Biochemist: A tyrosine stands out on our target, bacterial phosphoribosyl-ATP pyrophosphatase, in a helical site that also holds acidic and hydrophobic patches.

The target sequence is MSKQQHILDQLYEILQQRKNAEGDKSYVASLYEKGSPKIAEKILEEAQEFIDEAFHIHNERDNEEVQKNLRSEAADLLFHIMVMLSHHDVPPSDVFDILEKRFGISGHDEKASRST

The starting minibinder, 66 residues long, is PPGETPGQRRKRLARRRRKIPLLKAMIDIVSEFLRRATLAGDPVNAARFRAGRVALKRELAEVKAQ

Predicted starting complex, target first:
């Protein structure tokens, strides 16, 4: 049986593994080394870029370029939120569980159509 | 590019500096996804991750050309 995890759960596993990467000078390793203040700085930066794309370019560019950039900045923001969660050992499934509880949704049924 | 103001140039270069290391990190991560799918004998996911890596490399090339 192949259990198909959500992409964010898979990303979390890799981000956790990279916490102990010896001699790694990758971008993610640098974020862990500098810790929560640096990761927070990147989250704020990406959030501002996402907001700017939503509000500032529609009169000077066609909608397709704005939508492409908006999706790209949203992905970049999500990536850095995942780095912060990983830094603090919080799986993204815990975040989804909070939302599901708030909405009155059982976690069992929405995953049945994709995996176990 | 012709007609670009100094402020527009600073924003373009700042975006480029921000995006390049992030895209490289994402390429490394999707390469690990691909490795795992391949070792698991999961050709459907391996094909998906391979395509995603191609798309990320294309995006990186576009950003470098800015």
């Amino acid at each position: 049986m192949s259990k198909q995890q959500h992409i964010l759960d898979q990303l979390y596993e890799i981000l956790q593994q990279r916490k102990n990467a010896e001699g790694d000078k990758s971008y993610v390793a640098s974020l862990y080394e500098k810790g929560s203040p640096k990761i927070a700085e990147k989250i704020l930066e990406e959030a501002q870029e996402f907001i700017d794309e939503a509000f500032h370019i529609h009169n000077e560019r066609d909608n397709e370029e704005v939508q492409k950039n908006l999706r790209s900045e949203a992905a970049d923001l999500l990536f850095h939120i995942m780095v912060m969660l990983s830094h603090h050992d919080v799986p993204p499934s815990d975040v989804f569980d909070i939302l599901e509880k708030r909405f009155g949704i059982s976690g069992h049924d929405e995953k049945a159509s994709r995996s176990t | 590019p012709p007609g670009e103001t100094p402020g527009q140039r600073r924003k373009r270069l700042a975006r480029r500096r921000r995006k390049i290391p992030l895209l490289k990190a994402m390429i490394d991560i999707v390469s690990e996804f691909l490795r795992r799918a391949t070792l698991a004998g999961d050709p459907v996911n391996a094909a998906r991750f391979r395509a995603g890596r191609v798309a990320l490399k294309r995006e990186l090339a576009e950003v470098k050309a800015q």

How do they meet?

Structural biologist: All structures and outcomes here are computed, and none is confirmed by experiment. That tyrosine, target Tyr27, rests against Pro21 and Ala25 of the binder's first helix. This helix presents basic residues to the target's acids, then nonpolar ones to target Phe79, Ile14, Leu11 and Ile7. Each edit is made to the best binder so far, the template, and judged against it.

Biochemist: What does arginine 15 to glutamine do?

Structural biologist: It scores level with the template and is not kept. Binder Arg15 forms a salt bridge with target Glu73, while glutamine finds no lasting partner, so that bridge appears dispensable.

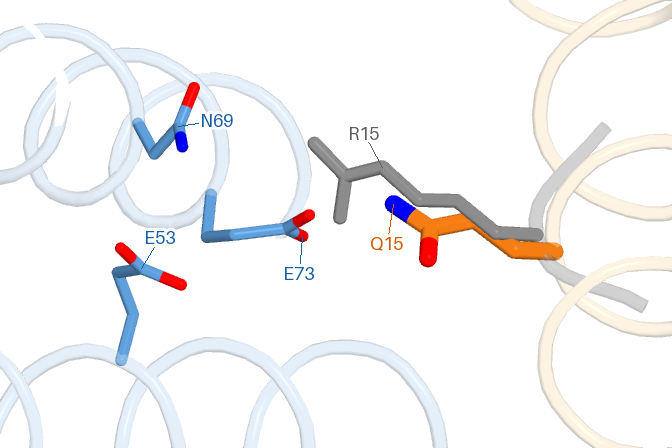
Arginine 15 to glutamine, with the old side chain in gray, the new one in orange, and target Glu53, Asn69 and Glu73 in blue. In every panel, a dashed line is a polar contact in that particular model; the description keeps to bonds found in a majority of the models.

Biochemist: And lysine 19 to glutamine?

Structural biologist: That is expected to hurt. Binder Lys19 pairs with target Glu73 and Asp76 and hydrogen-bonds to Ser72, whereas glutamine only grazes them. The lost pairing seems to outweigh a salt bridge gained between binder Asp28 and target Arg18.

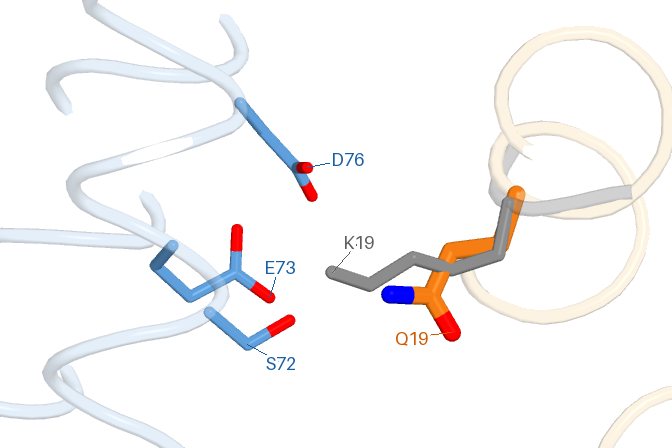
Lysine 19 to glutamine, beside target Ser72, Glu73 and Asp76.

Biochemist: How about leucine 34 to tryptophan?

Structural biologist: The calculation is indifferent, so the template stands. Neither side chain keeps contact with the target, which probably leaves the extra bulk nothing to contribute.

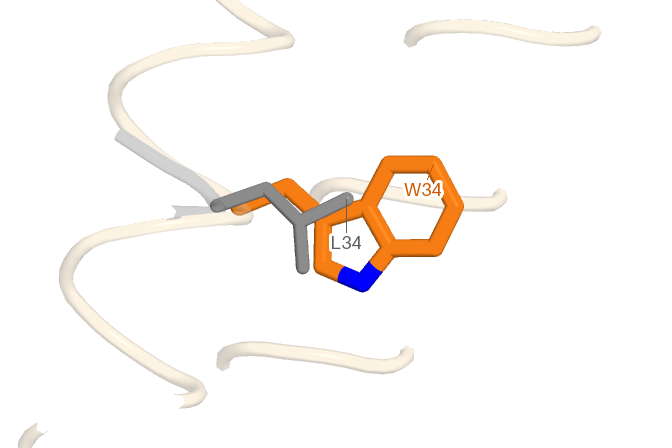
Leucine 34 to tryptophan, with no target residue near enough to draw.

Biochemist: What comes of phenylalanine 33 to tyrosine?

Structural biologist: It scores below the template. Both rings lie against target Ile7, Gln10, Leu11 and Ile14. Tyrosine adds hydrogen bonds to the backbone of Ile7 and Leu11, and binder Glu59 gains one to target Ser72. These may not repay the cost of stripping water from a hydroxyl in a mostly nonpolar patch.

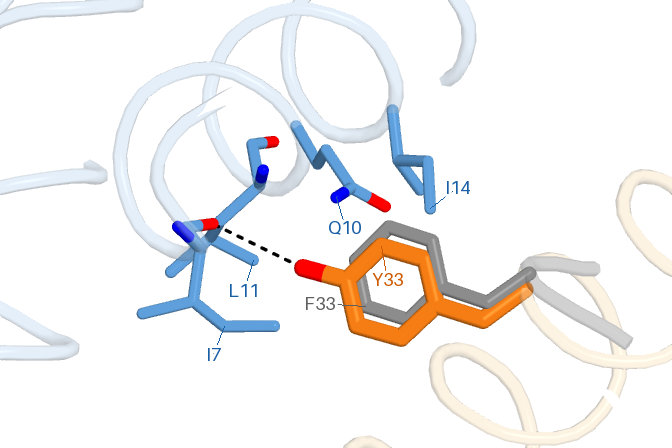
Phenylalanine 33 to tyrosine, among target Ile7, Gln10, Leu11 and Ile14.

Biochemist: And isoleucine 29 to threonine?

Structural biologist: It is predicted to destabilize the complex greatly. Binder Ile29 spans target Leu11, Ile14 and Phe79, but threonine reaches only Ile14. A smaller, polar side chain probably covers this hydrophobic surface poorly.

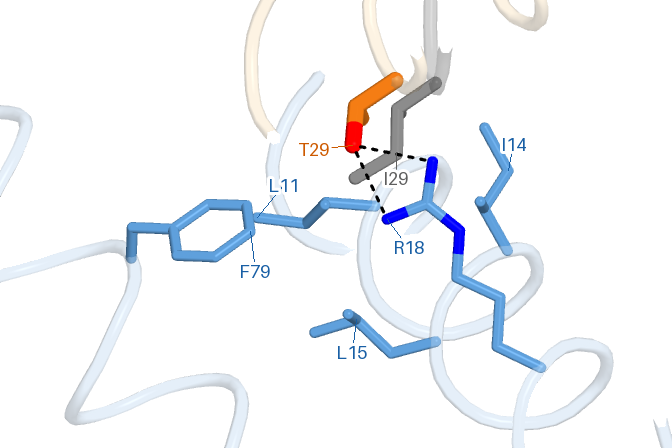
Isoleucine 29 to threonine, near target Leu11, Ile14 and Phe79.

Biochemist: How does leucine 22 to glutamate fare?

Structural biologist: The calculation strongly disfavors it. Binder Leu22 nestles against target Asp76, Phe79 and His80. Glutamate touches target Tyr27 and His80 and pairs with Lys42, but leaves Phe79 and sits near the acids Glu46 and Asp76. Repulsion and lost packing likely dominate, despite new links from binder Lys11 to target Asp52 and binder Glu59 to target Ser72.

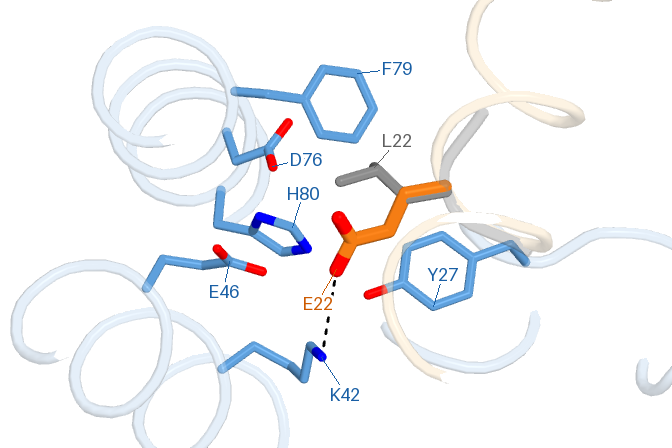
Leucine 22 to glutamate, with target Tyr27, Lys42, Glu46, Asp76, Phe79 and His80.

Biochemist: What about leucine 22 to threonine?

Structural biologist: This edit is expected to hurt. Threonine keeps target Phe79 and His80 but loses Asp76. Nearby, binder Arg18 gives up its bridges to target Glu46 and Glu73 and its packing against Glu49, while binder Arg15 and Lys19 pick up contacts among those acids. Both trials suggest that leucine's nonpolar bulk suits this spot.

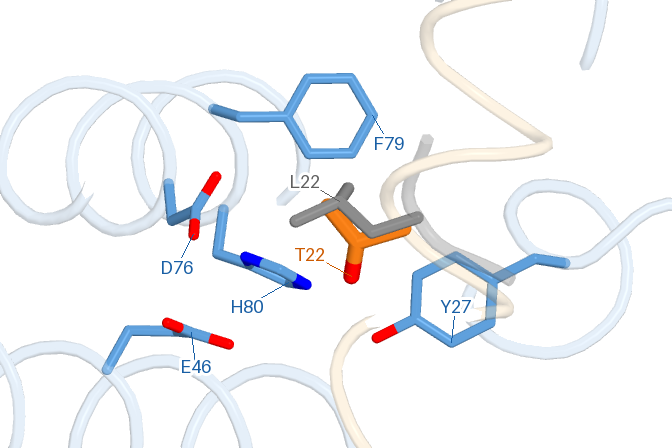
Leucine 22 to threonine, beside target Asp76, Phe79 and His80.

Biochemist: And methionine 26 to arginine?

Structural biologist: It is disfavored by the calculation. The binder trades contact with target Phe79 for a salt bridge to Asp76, and binder Asp28 again pairs with target Arg18. Covering the aromatic ring seems worth more than those charge pairs.

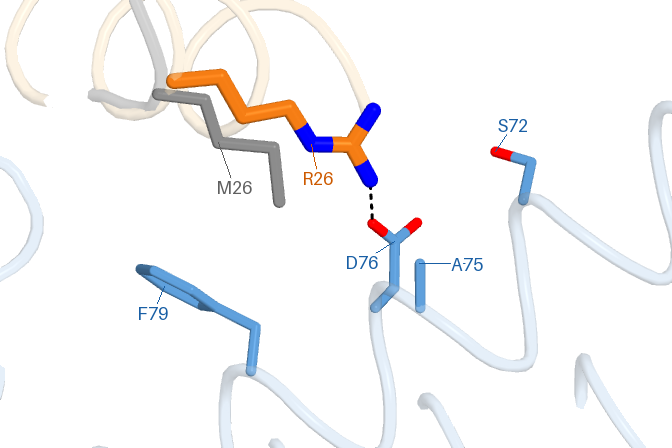
Methionine 26 to arginine, near target Asp76 and Phe79.

Biochemist: What does aspartate 28 to tryptophan do?

Structural biologist: The prediction hardly moves, and aspartate stays. A backbone hydrogen bond with target Arg18 gives way to packing against target Ile14 and Arg18, apparently an even exchange.

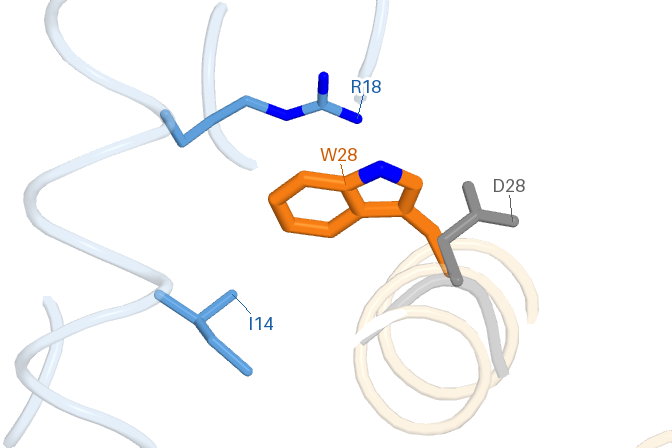
Aspartate 28 to tryptophan, with target Ile14 and Arg18.

Biochemist: And arginine 15 to tyrosine?

Structural biologist: It roughly ties with the template and is not adopted. Tyrosine merely brushes target Glu73, while binder Phe49 gains contact with target Ile7. Once more, the bridge from position 15 looks optional.

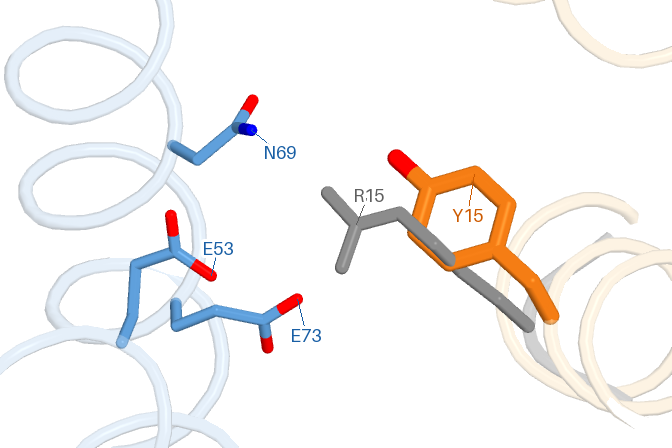
Arginine 15 to tyrosine, near target Glu53, Asn69 and Glu73.

Biochemist: How does arginine 36 to leucine compare?

Structural biologist: It scores below the template. Binder Arg36 forms a salt bridge with target Glu13 and a hydrogen bond with Gln17. Leucine can make neither and finds no stable contact instead, which plausibly explains the drop.

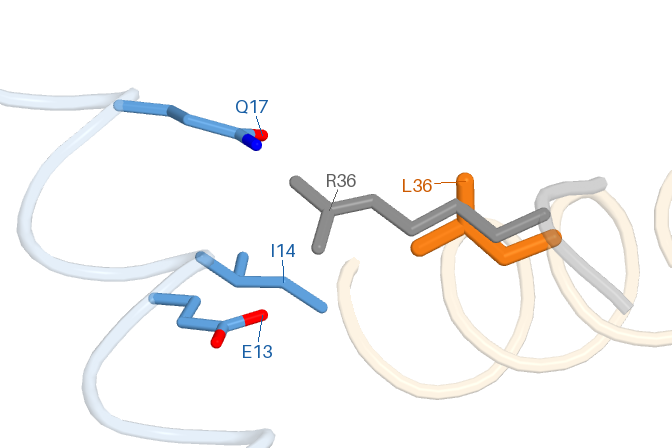
Arginine 36 to leucine, beside target Glu13, Ile14 and Gln17.

Biochemist: What about isoleucine 29 to arginine?

Structural biologist: That is expected to hurt badly. The binder cannot be placed reliably, so its new contacts are unknown. Presumably a long, charged side chain fits poorly where isoleucine meets target Leu11, Ile14 and Phe79.

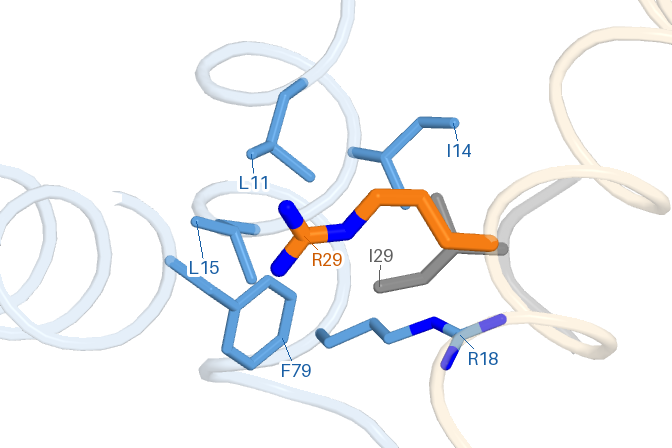
Isoleucine 29 to arginine, overlaid on the template's pose near target Leu11, Ile14 and Phe79.

Biochemist: And phenylalanine 33 to methionine?

Structural biologist: It scores far above the template and replaces it. Methionine touches the same target residues, Ile7, Gln10, Leu11 and Ile14, so the contacts alone don't explain the gain. Its flexible chain may fit better than either rigid ring. Binder Asp28 also pairs with target Arg18, but that bridge appears in disfavored trials too.

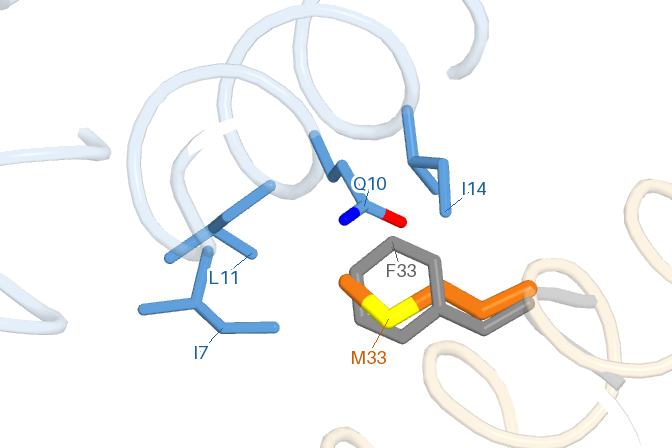
Phenylalanine 33 to methionine, among target Ile7, Gln10, Leu11 and Ile14.

Biochemist: With binder Met33 in place, what does arginine 36 to alanine do?

Structural biologist: It is predicted to destabilize the complex. Alanine, like leucine, loses target Glu13 and Gln17. Two nonpolar replacements of different sizes falling short points to the value of arginine's polar tip.

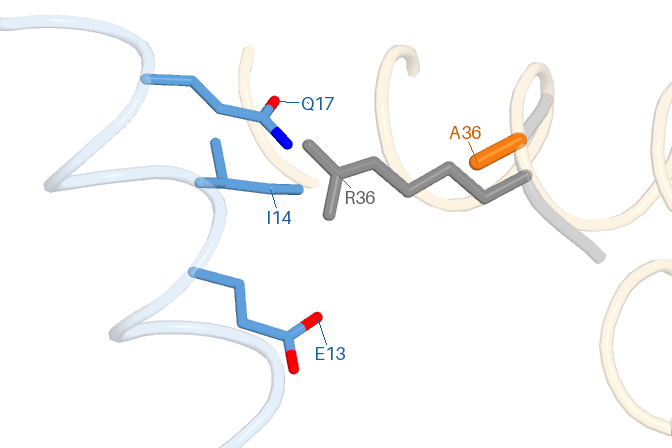
Arginine 36 to alanine, beside target Glu13, Ile14 and Gln17.

Biochemist: How about proline 21 to leucine?

Structural biologist: The calculation disfavors it. Proline sits against target Tyr27, which leucine scarcely reaches. Binder Arg18 shifts to target Glu45, losing its bridges to Glu46 and Glu73 and its packing against Glu49. Binder Arg15 picks up target Glu49, apparently without compensating.

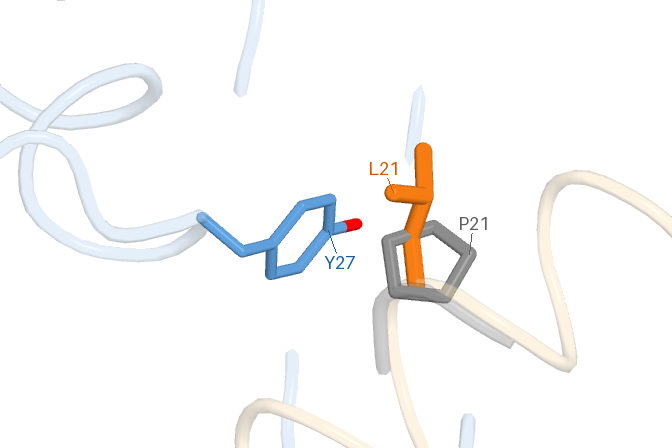
Proline 21 to leucine, next to target Tyr27.

Biochemist: And isoleucine 29 to valine?

Structural biologist: No real change is predicted, so isoleucine remains. Valine keeps target Leu11 and Ile14 while losing Phe79. Since valine and threonine are similar in shape, threonine's large penalty probably owes more to polarity than size, although the templates differ.

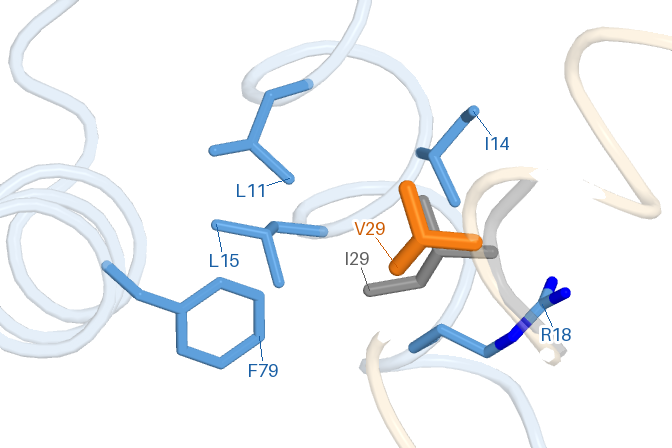
Isoleucine 29 to valine, near target Leu11, Ile14 and Phe79.

Biochemist: What comes of lysine 19 to threonine?

Structural biologist: It is expected to hurt. Threonine holds none of lysine's contacts with target Ser72, Glu73 and Asp76. Together with the glutamine trial, this suggests a need for both reach and positive charge.

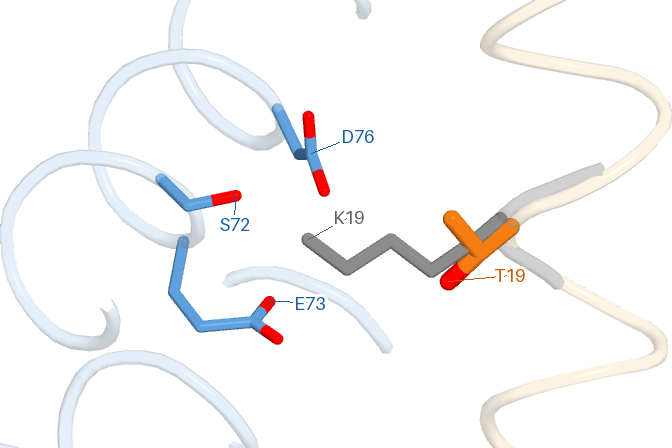
Lysine 19 to threonine, beside target Ser72, Glu73 and Asp76.

Biochemist: And proline 21 to isoleucine?

Structural biologist: This one scores below the template. Isoleucine preserves contact with target Tyr27, yet binder Arg18 shifts to target Glu45 with the same losses as in the leucine trial. Proline may therefore matter for a local geometry that positions that arginine.

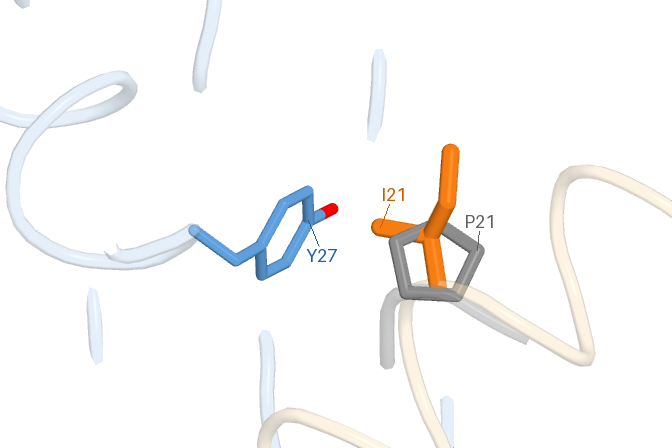
Proline 21 to isoleucine, next to target Tyr27.

Biochemist: What about methionine 26 to tyrosine?

Structural biologist: The calculation favors it, and it becomes the template. Tyrosine retains methionine's contact with target Phe79 and adds a hydrogen bond to Asp76. Its ring and hydroxyl seem to serve both neighbors, whereas arginine gains the acid at the expense of Phe79.

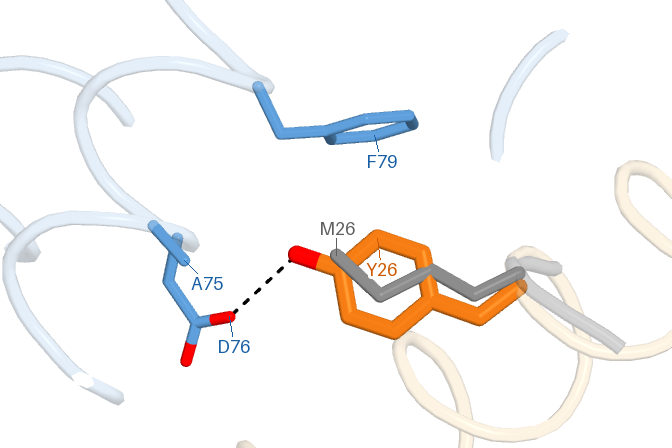
Methionine 26 to tyrosine, with target Ala75, Asp76 and Phe79.

Biochemist: Which design comes out best overall?

Structural biologist: The one combining phenylalanine 33 to methionine with methionine 26 to tyrosine. It scores far above the start, and its interface is predicted with confidence.

Its sequence is PPGETPGQRRKRLARRRRKIPLLKAYIDIVSEMLRRATLAGDPVNAARFRAGRVALKRELAEVKAQ

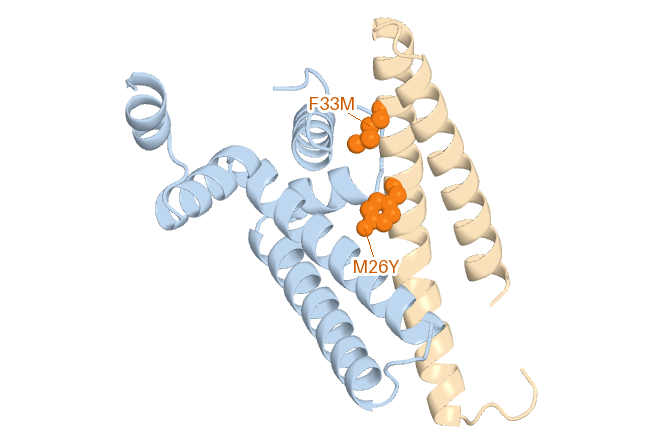
The final complex, with the target in pale blue, the binder in pale orange, and the changed side chains, Tyr26 and Met33, as orange spheres.

Biochemist: So what does this target want from a binder?

Structural biologist: The predictions favor a helix with a hydrophobic center and positive charges on either side. In the center, binder Leu22 covers target Phe79 and His80, isoleucine or valine at binder position 29 meets target Leu11 and Ile14, and flexible binder Met33 extends the packing to target Ile7. Binder Tyr26 suits the boundary between target Phe79 and Asp76.

On one side, binder Arg18 and Lys19 engage the acids around target Glu73, although no trial edits that arginine, and binder Pro21 is preferred beside target Tyr27. On the other, binder Arg36 reaches target Glu13 and Gln17. Binder positions 15, 28 and 34 tolerate the replacements tried.

The calculations argue most strongly against polar or charged side chains at binder position 29 and an acid at 22. They also disfavor threonine at 22, arginine at 26, aromatic rings at 33, bulky aliphatic residues at 21, and removing the positive charge at 19 or 36.